Antibody edits against a DUF7668 domain

The surface this antibody Fv covers is made of helices and loops on a DUF7668 domain-containing protein from the Microgenomates group. Lysine, arginine and glutamate side chains lie there among nonpolar ones, including a proline and a tryptophan. All structures and outcomes here are computed predictions, untested by experiment.

Target sequence: MDNQTFEQIKKATREVEIALVNGDYISVDSSARKSRLTGEEIKNAIDKYGGKLSLSPESTYNNIYTIEIENSNPKAWAVDLDLWTNGKLSDLTAQLTVVAEERGFIGLIDDIHVL

Starting Fv: VH: QVQLVQSGAEVKKPGSSVKVSCKASGYTFSVFVLHWVRQAPGQGLEWIGYIIPGNGNAEYNQKFKDKATITADESTNTAYMELSSLRSEDTAVYYCARETLGLDYWGQGTLVTVSS VL: DIQMTQSPSTLSASVGDRVTITCSASSSVFFLHWYQQKPGKAPKLLIYTADSLQSGVPARFSGSGSGTEFTLTISSLQPDDFATYYCHQADSTPYTFGQGTKVEVK

This is the structural model for those sequences.
Amino acid sequence: MDNQTFEQIKKATREVEIALVNGDYISVDSSARKSRLTGEEIKNAIDKYGGKLSLSPESTYNNIYTIEIENSNPKAWAVDLDLWTNGKLSDLTAQLTVVAEERGFIGLIDDIHVL
Amino acid sequence: QVQLVQSGAEVKKPGSSVKVSCKASGYTFSVFVLHWVRQAPGQGLEWIGYIIPGNGNAEYNQKFKDKATITADESTNTAYMELSSLRSEDTAVYYCARETLGLDYWGQGTLVTVSS
Amino acid sequence: DIQMTQSPSTLSASVGDRVTITCSASSSVFFLHWYQQKPGKAPKLLIYTADSLQSGVPARFSGSGSGTEFTLTISSLQPDDFATYYCHQADSTPYTFGQGTKVEVK
């Protein structure tokens, strides 16, 4: 995967993380984009886990887990965003599909679960 | 409205210590990374470290690992940085800053002057 | 450690000039940010992630670049823009800043 593509994946993933940390579940949900989860489902998954989401330091993005989805059109990648709670890395994970759309890469939330 | 308000200027003798405070308001203090950055007179910006206030874990620039101690108090929404074994080279303005995408809000700075 | 090198260190310009400041990183950087600092004041975020304009920053400021080479441009310099500008990387610790570029009156 080339460096420019990985940069766009990080950008889309960080956008999703910031929305979640701010409690803005609507901007990243099934109604605002092609995510699988509604804002209520996103909120419930986070609330059930407990604690407060924290924004990760920017330096943690060099190691985000990314797999290219074969034969995707438009091109897409599966991304695991490991969420931070109460100021530390947790086992709560947002599974994303990042899609290379014409206007830019967009992160879609497929699921939020404990690893 | 996000605000970071720092403690006032300090004049210290070599060998002493100082504790600088940074009081946050207008956002959820515990969930955002807070950084300390210094600027010696006439010089550029230098990163000291950060803290994630929710659990008190701090990360340091190796250069400052034995110089600076960064802590946070969630009950007062205040971060602290203590500098130990002060030397004249530690004379600088010290800033706190919040990270989201970049350091989007900064404190006004605290001048620490170390002189005999 | 990722070293950030700015060019030029000092730039003399007149109101209305197009100003270009460059930042070179010793390795590839994504979280590349630009700050403005006036004497006696804290830095102010202008551009985040290379090319995104921070809220409240005038549209005459723009950023470009990727990988190791980045540019801050002021399309038509205003009196308020005489200041020192810093690039900053947040890809790996220690976070590092460029040495600064002072934009001063010609």

HC and LC mark the antibody's heavy and light chains, and residues with neither tag belong to the target. Numbering runs sequentially along each chain. Each variant is built on and compared with the baseline, the best design so far.

What happens with HC T100M/G102R, both in CDR-H3? The result is a large predicted loss. In the baseline, HC Thr100 rests against Leu55 and hydrogen-bonds through its backbone to Arg14, while the HC Gly102 backbone bonds to Glu58. The variant cannot be placed reliably on the target. Larger side chains may crowd this loop, though the two effects cannot be separated.

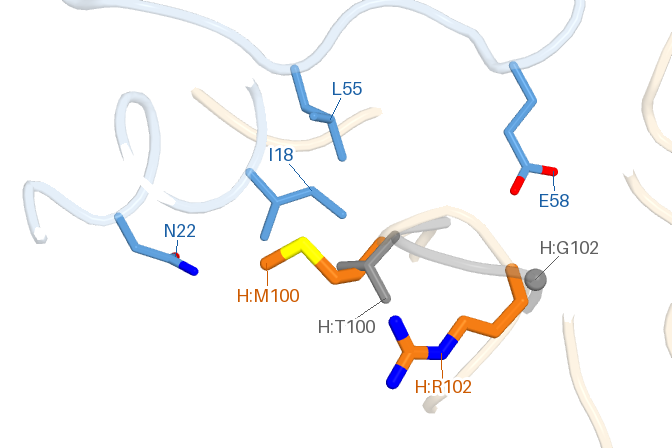
HC T100M/G102R is overlaid on the earlier pose near Ile18, Asn22, Leu55 and Glu58, with old side chains gray, new ones orange and target residues blue. Dashes in these pictures mark polar contacts in a single prediction; the text goes by what most predictions agree on, which may be fewer bonds.

How does LC F31K, in CDR-L1, fare? It is predicted to impair binding severely. LC Phe31 lies against Glu58 and Tyr61, and with lysine no dependable complex emerges. A positive charge might seem to suit Glu58, but the ring's broad face probably matters more.

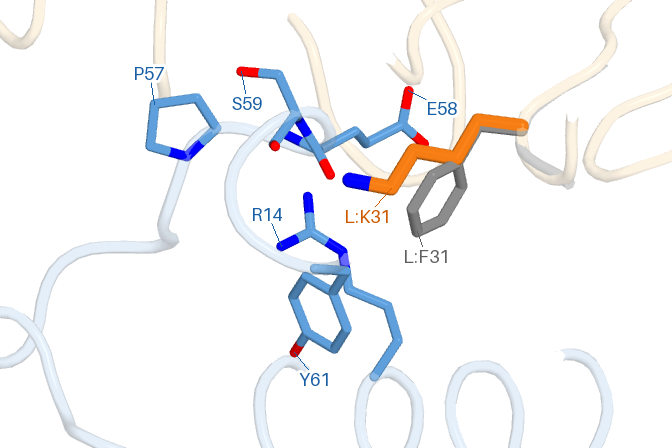
LC F31K is overlaid on the earlier pose beside Arg14, Glu58 and Tyr61.

What does HC G102N do on its own? It brings a large predicted loss. The glycine's backbone hydrogen-bonds to Glu58, whereas the variant's placement is uncertain. This position may need glycine's small size or its unusual freedom of backbone angles.

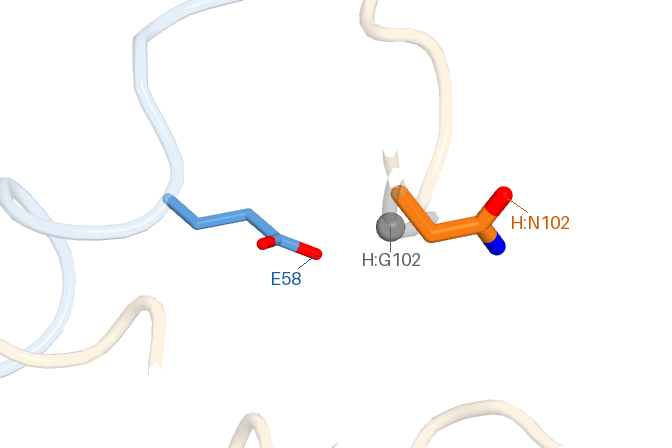
HC G102N is superimposed on the earlier pose next to Glu58.

What follows from HC V31K, in CDR-H1? Predicted binding falls sharply. The valine nestles among Val21, Lys52, Leu53 and Ser54, and its backbone pairs with that of Leu55. The variant has no trustworthy pose, but a long, positive side chain near Lys52 is plausibly a poor match.

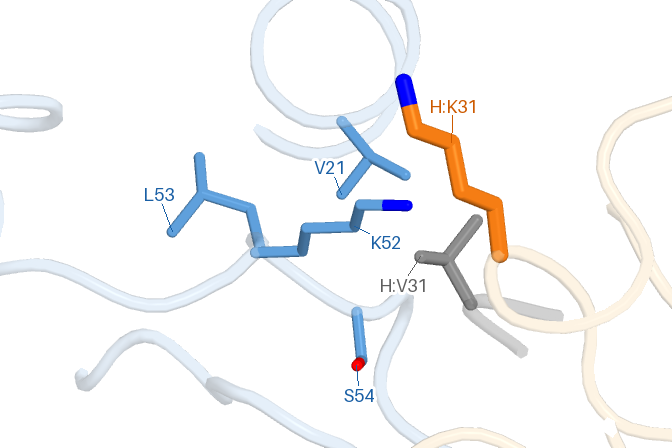
HC V31K is laid over the earlier pose among Val21, Lys52, Leu53 and Ser54.

What is the effect of HC I52F, in CDR-H2? It is predicted to improve binding and becomes the baseline. Phenylalanine meets the same Pro57, Trp84 and Gly87 as isoleucine, while HC Val33 loses touch with Pro57. The ring may cover this largely nonpolar patch better, although the contacts alone do not explain the gain.

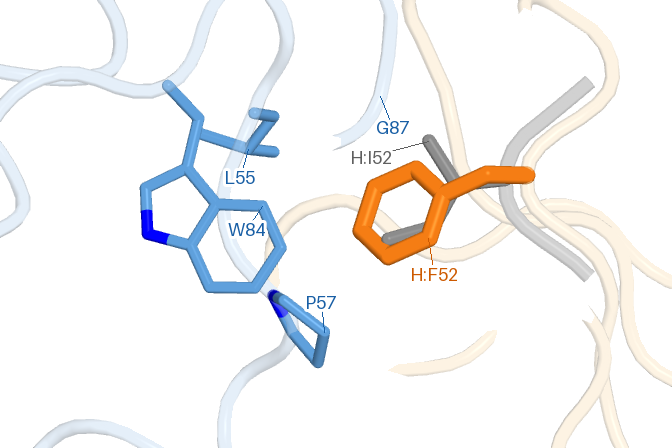
HC I52F is shown with Leu55, Pro57, Trp84 and Gly87.

And HC L101F, in CDR-H3? This is a large predicted gain, and it is carried forward. In the baseline the leucine touches only Ile18, but phenylalanine reaches Lys11, Arg14 and Glu15 as well. Long charged side chains have hydrocarbon stems, which probably join Ile18 in forming a bed for the ring along this helix. Among other shifts, LC Phe31 gains contact with Arg14 and HC Glu99 with Pro57.

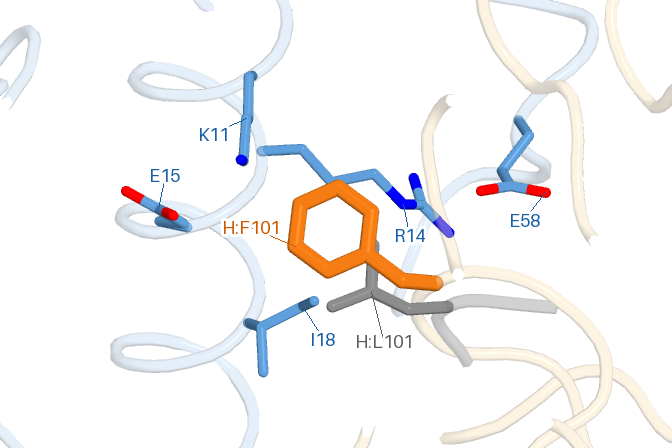
HC L101F is shown with Lys11, Arg14, Glu15 and Ile18.

What about HC T100Y, one position earlier? It is predicted to impair binding greatly. Tyrosine keeps the contact with Leu55, but the backbone hydrogen bond to Arg14 disappears. HC Phe101 also parts from Lys11 and HC Phe32 from Val21, suggesting that the added bulk displaces its neighbours.

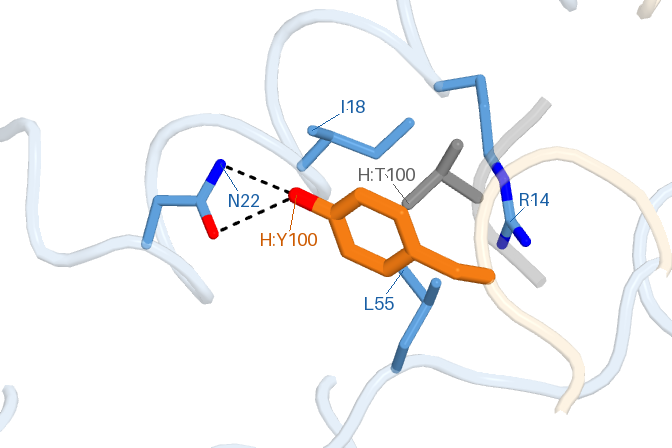
HC T100Y appears beside Arg14, Ile18, Asn22 and Leu55.

How does the design respond to HC F52D? It shows a predicted loss. Aspartate retains Gly87 but gives up Pro57 and Trp84, and LC Tyr95 loses a hydrogen bond to Ser59. A short, charged side chain is probably ill suited to covering those two rings.

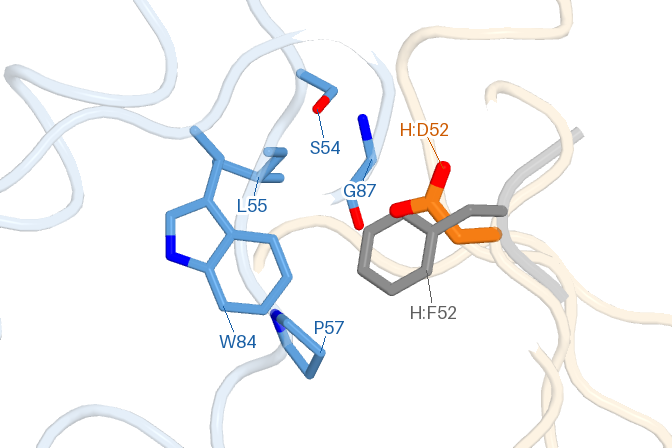
HC F52D appears with Pro57, Trp84 and Gly87.

What comes of HC N57L, in CDR-H2? Predicted binding is essentially unchanged, so the baseline stays. Asparagine only grazes Lys88, while leucine settles against it. Contact with a flexible loop lysine apparently adds little.

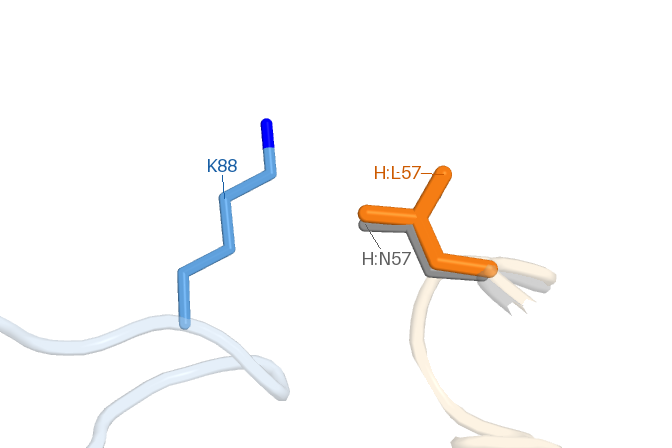
HC N57L is drawn next to Lys88.

How does LC S52K/D91E, spanning CDR-L2 and CDR-L3, compare? The pair gives a large predicted loss. LC Lys52 touches Lys11 where serine hydrogen-bonded to it, bringing like charges together. LC Glu91 still bonds to Asn62 and adds a salt bridge to Lys10, but LC Tyr95 loses its hydrogen bonds to Ser59. The new bridge seems not to repay these costs, and either edit could be responsible.

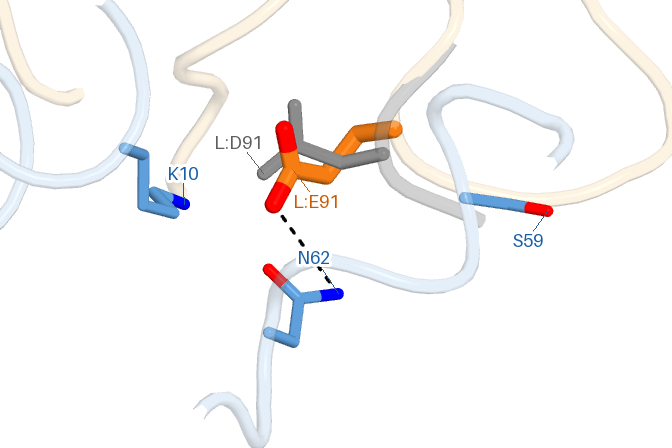
LC D91E is drawn with Lys10, Ser59 and Asn62.

What if the edit is HC V31W? A steep loss is predicted. Tryptophan lies against Asn86 and Gly87 instead of Val21 and Lys52, and the backbone pairing with Leu55 is gone. So is the salt bridge from HC Glu99 to Arg14. As with lysine, the side chain may be too large for valine's niche.

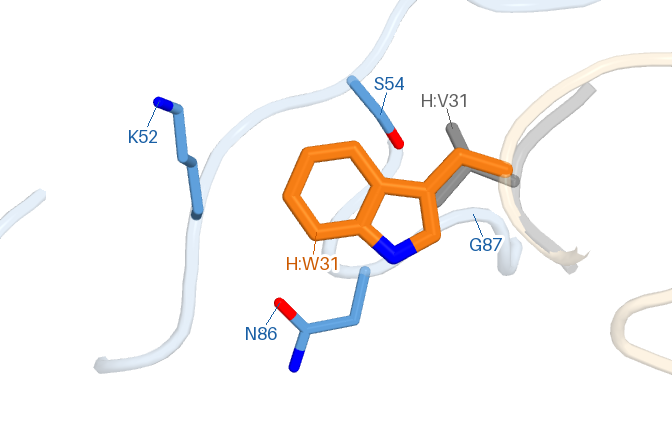
HC V31W is shown near Lys52, Ser54, Asn86 and Gly87, with the old binder laid onto the new pose.

What do HC F52Q/LC F31L do together? They are predicted to impair binding markedly. HC Gln52 keeps Gly87 but loses Pro57 and Trp84, and LC Leu31 keeps Glu58 but loses Arg14 and Tyr61. Hydrogen bonds to the Ser59 backbone also vanish. Packing thins at both sites, so neither edit can be singled out.

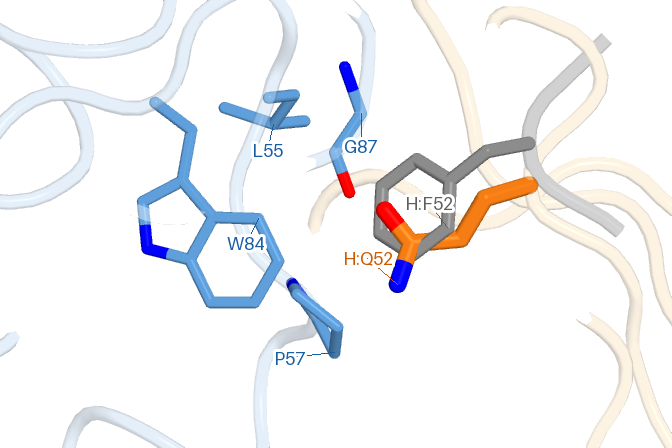
HC F52Q is shown beside Leu55, Pro57, Trp84 and Gly87.

Where does LC F30L, in CDR-L1, leave the design? It is about level in predicted binding, and the edit is not kept. Leucine still meets Glu7 and Lys10 and trades Lys11 for Phe6, while LC Ser28 and LC Thr49 pick up contacts nearby. This part of the interface seems able to adjust to either nonpolar side chain.

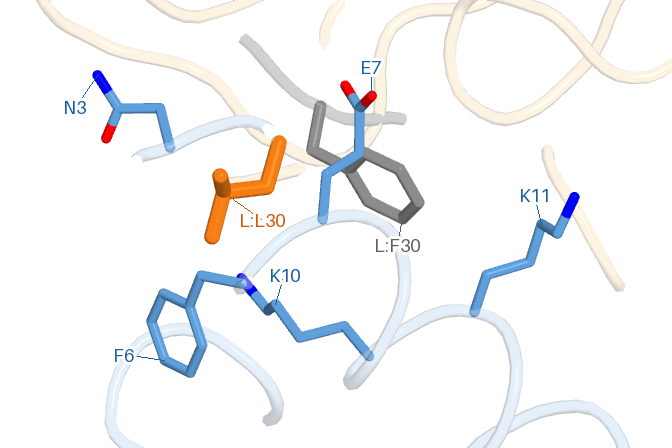
LC F30L appears among Phe6, Glu7, Lys10 and Lys11.

What results from HC T100D/LC S52P? The predicted loss is large. The original residues hydrogen-bond to Arg14 and Lys11 respectively, and the variant's structure is too uncertain to show what replaces those bonds. A charge beside Leu55 could be costly, as could proline's constraint on CDR-L2.

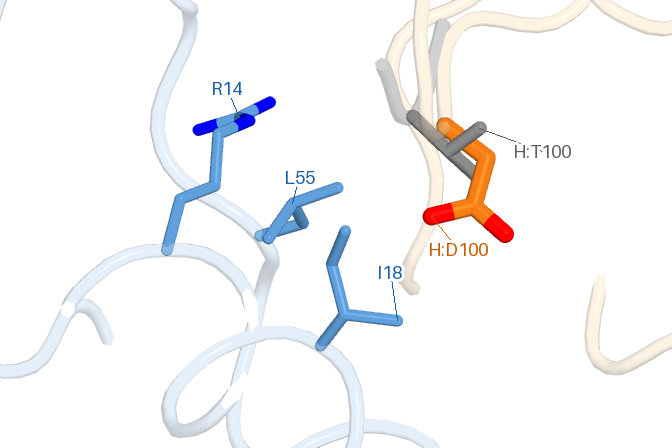
HC T100D is overlaid on the earlier pose with Arg14, Ile18 and Leu55.

How about HC F32L/LC T49R? This variant is predicted to impair binding heavily. In the baseline, HC Phe32 covers Val21 and Leu55, and LC Thr49 just brushes Lys11. No reliable arrangement is found for the variant, so reduced nonpolar cover and repulsion between arginine and Lys11 remain only possibilities.

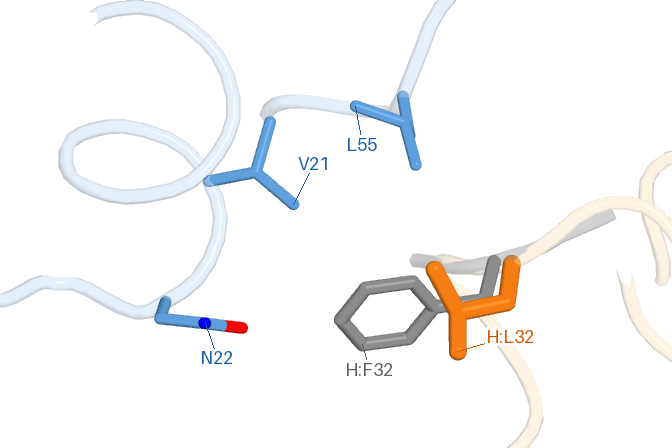
HC F32L is drawn with Val21, Asn22 and Leu55.

What is the outcome of HC F52S/LC H33N? It is a large predicted loss. HC Ser52 gains a hydrogen bond to the Gly87 backbone but no longer reaches Pro57 or Trp84. LC Asn33 hardly meets Glu58, to which histidine hydrogen-bonded. Either shortening may contribute.

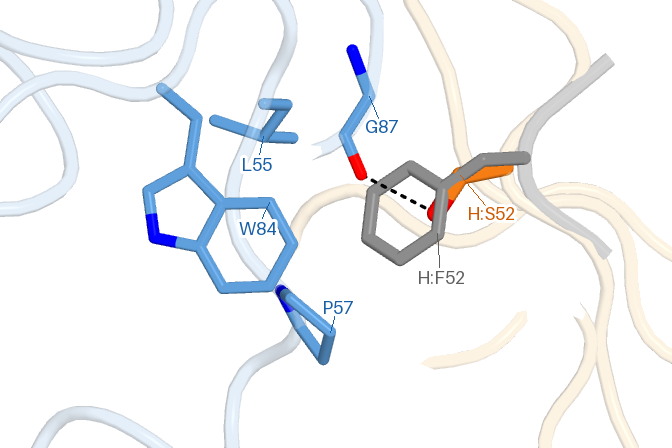
HC F52S appears alongside Leu55, Pro57, Trp84 and Gly87.

What does HC F52L/LC D91T bring? It gives a predicted gain and becomes the baseline. HC Leu52 keeps Pro57, Trp84 and Gly87, and LC Thr91 keeps the backbone hydrogen bond to Asn62. HC Val31 adds contacts with Leu53 and Ser54, and HC Val33 returns to Pro57, though HC Asn55 loses a bond to Asn86 and LC Phe30 leaves Lys11. CDR-H1 may sit more snugly, but the gain cannot be assigned to one edit.

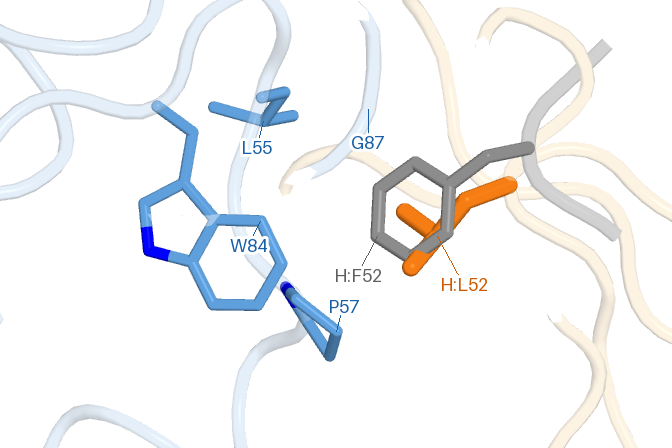
HC F52L is shown with Leu55, Pro57, Trp84 and Gly87.

This variant is the best design overall. It differs from the start by HC I52L/L101F and LC D91T, which together give a large predicted gain.

Final Fv: VH: QVQLVQSGAEVKKPGSSVKVSCKASGYTFSVFVLHWVRQAPGQGLEWIGYILPGNGNAEYNQKFKDKATITADESTNTAYMELSSLRSEDTAVYYCARETFGLDYWGQGTLVTVSS VL: DIQMTQSPSTLSASVGDRVTITCSASSSVFFLHWYQQKPGKAPKLLIYTADSLQSGVPARFSGSGSGTEFTLTISSLQPDDFATYYCHQATSTPYTFGQGTKVEVK

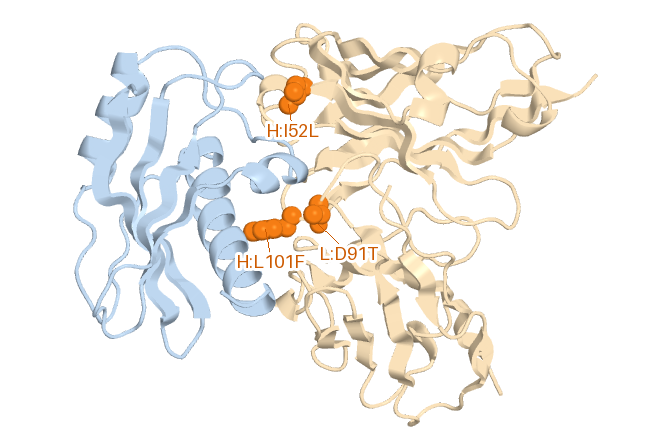
The whole final complex shows the target in pale blue and the binder in pale orange, with the HC I52L/L101F and LC D91T side chains as orange spheres.

For this target, the predictions favor nonpolar side chains sized to their sites. The clearest case is phenylalanine at HC 101, lying along Lys11, Arg14, Glu15 and Ile18. At HC 52 they favor leucine or phenylalanine spanning Pro57 and Trp84, a reach that every polar replacement lost. They also favor keeping a compact valine at HC 31 and a ring at LC 31 against Glu58 and Tyr61. LC 30 and HC 57 tolerate leucine without predicted benefit.

Around this packing, the favored designs preserve hydrogen bonds from HC Thr100 to Arg14, HC Gly102 to Glu58 and LC Tyr95 to Ser59. They also retain HC Phe32, LC His33 and LC Ser52, though these were altered only in paired edits. The predictions argue against extra bulk at HC 31, 100 and 102, against charge at the main nonpolar contacts, and, less certainly, against positive side chains facing Lys11.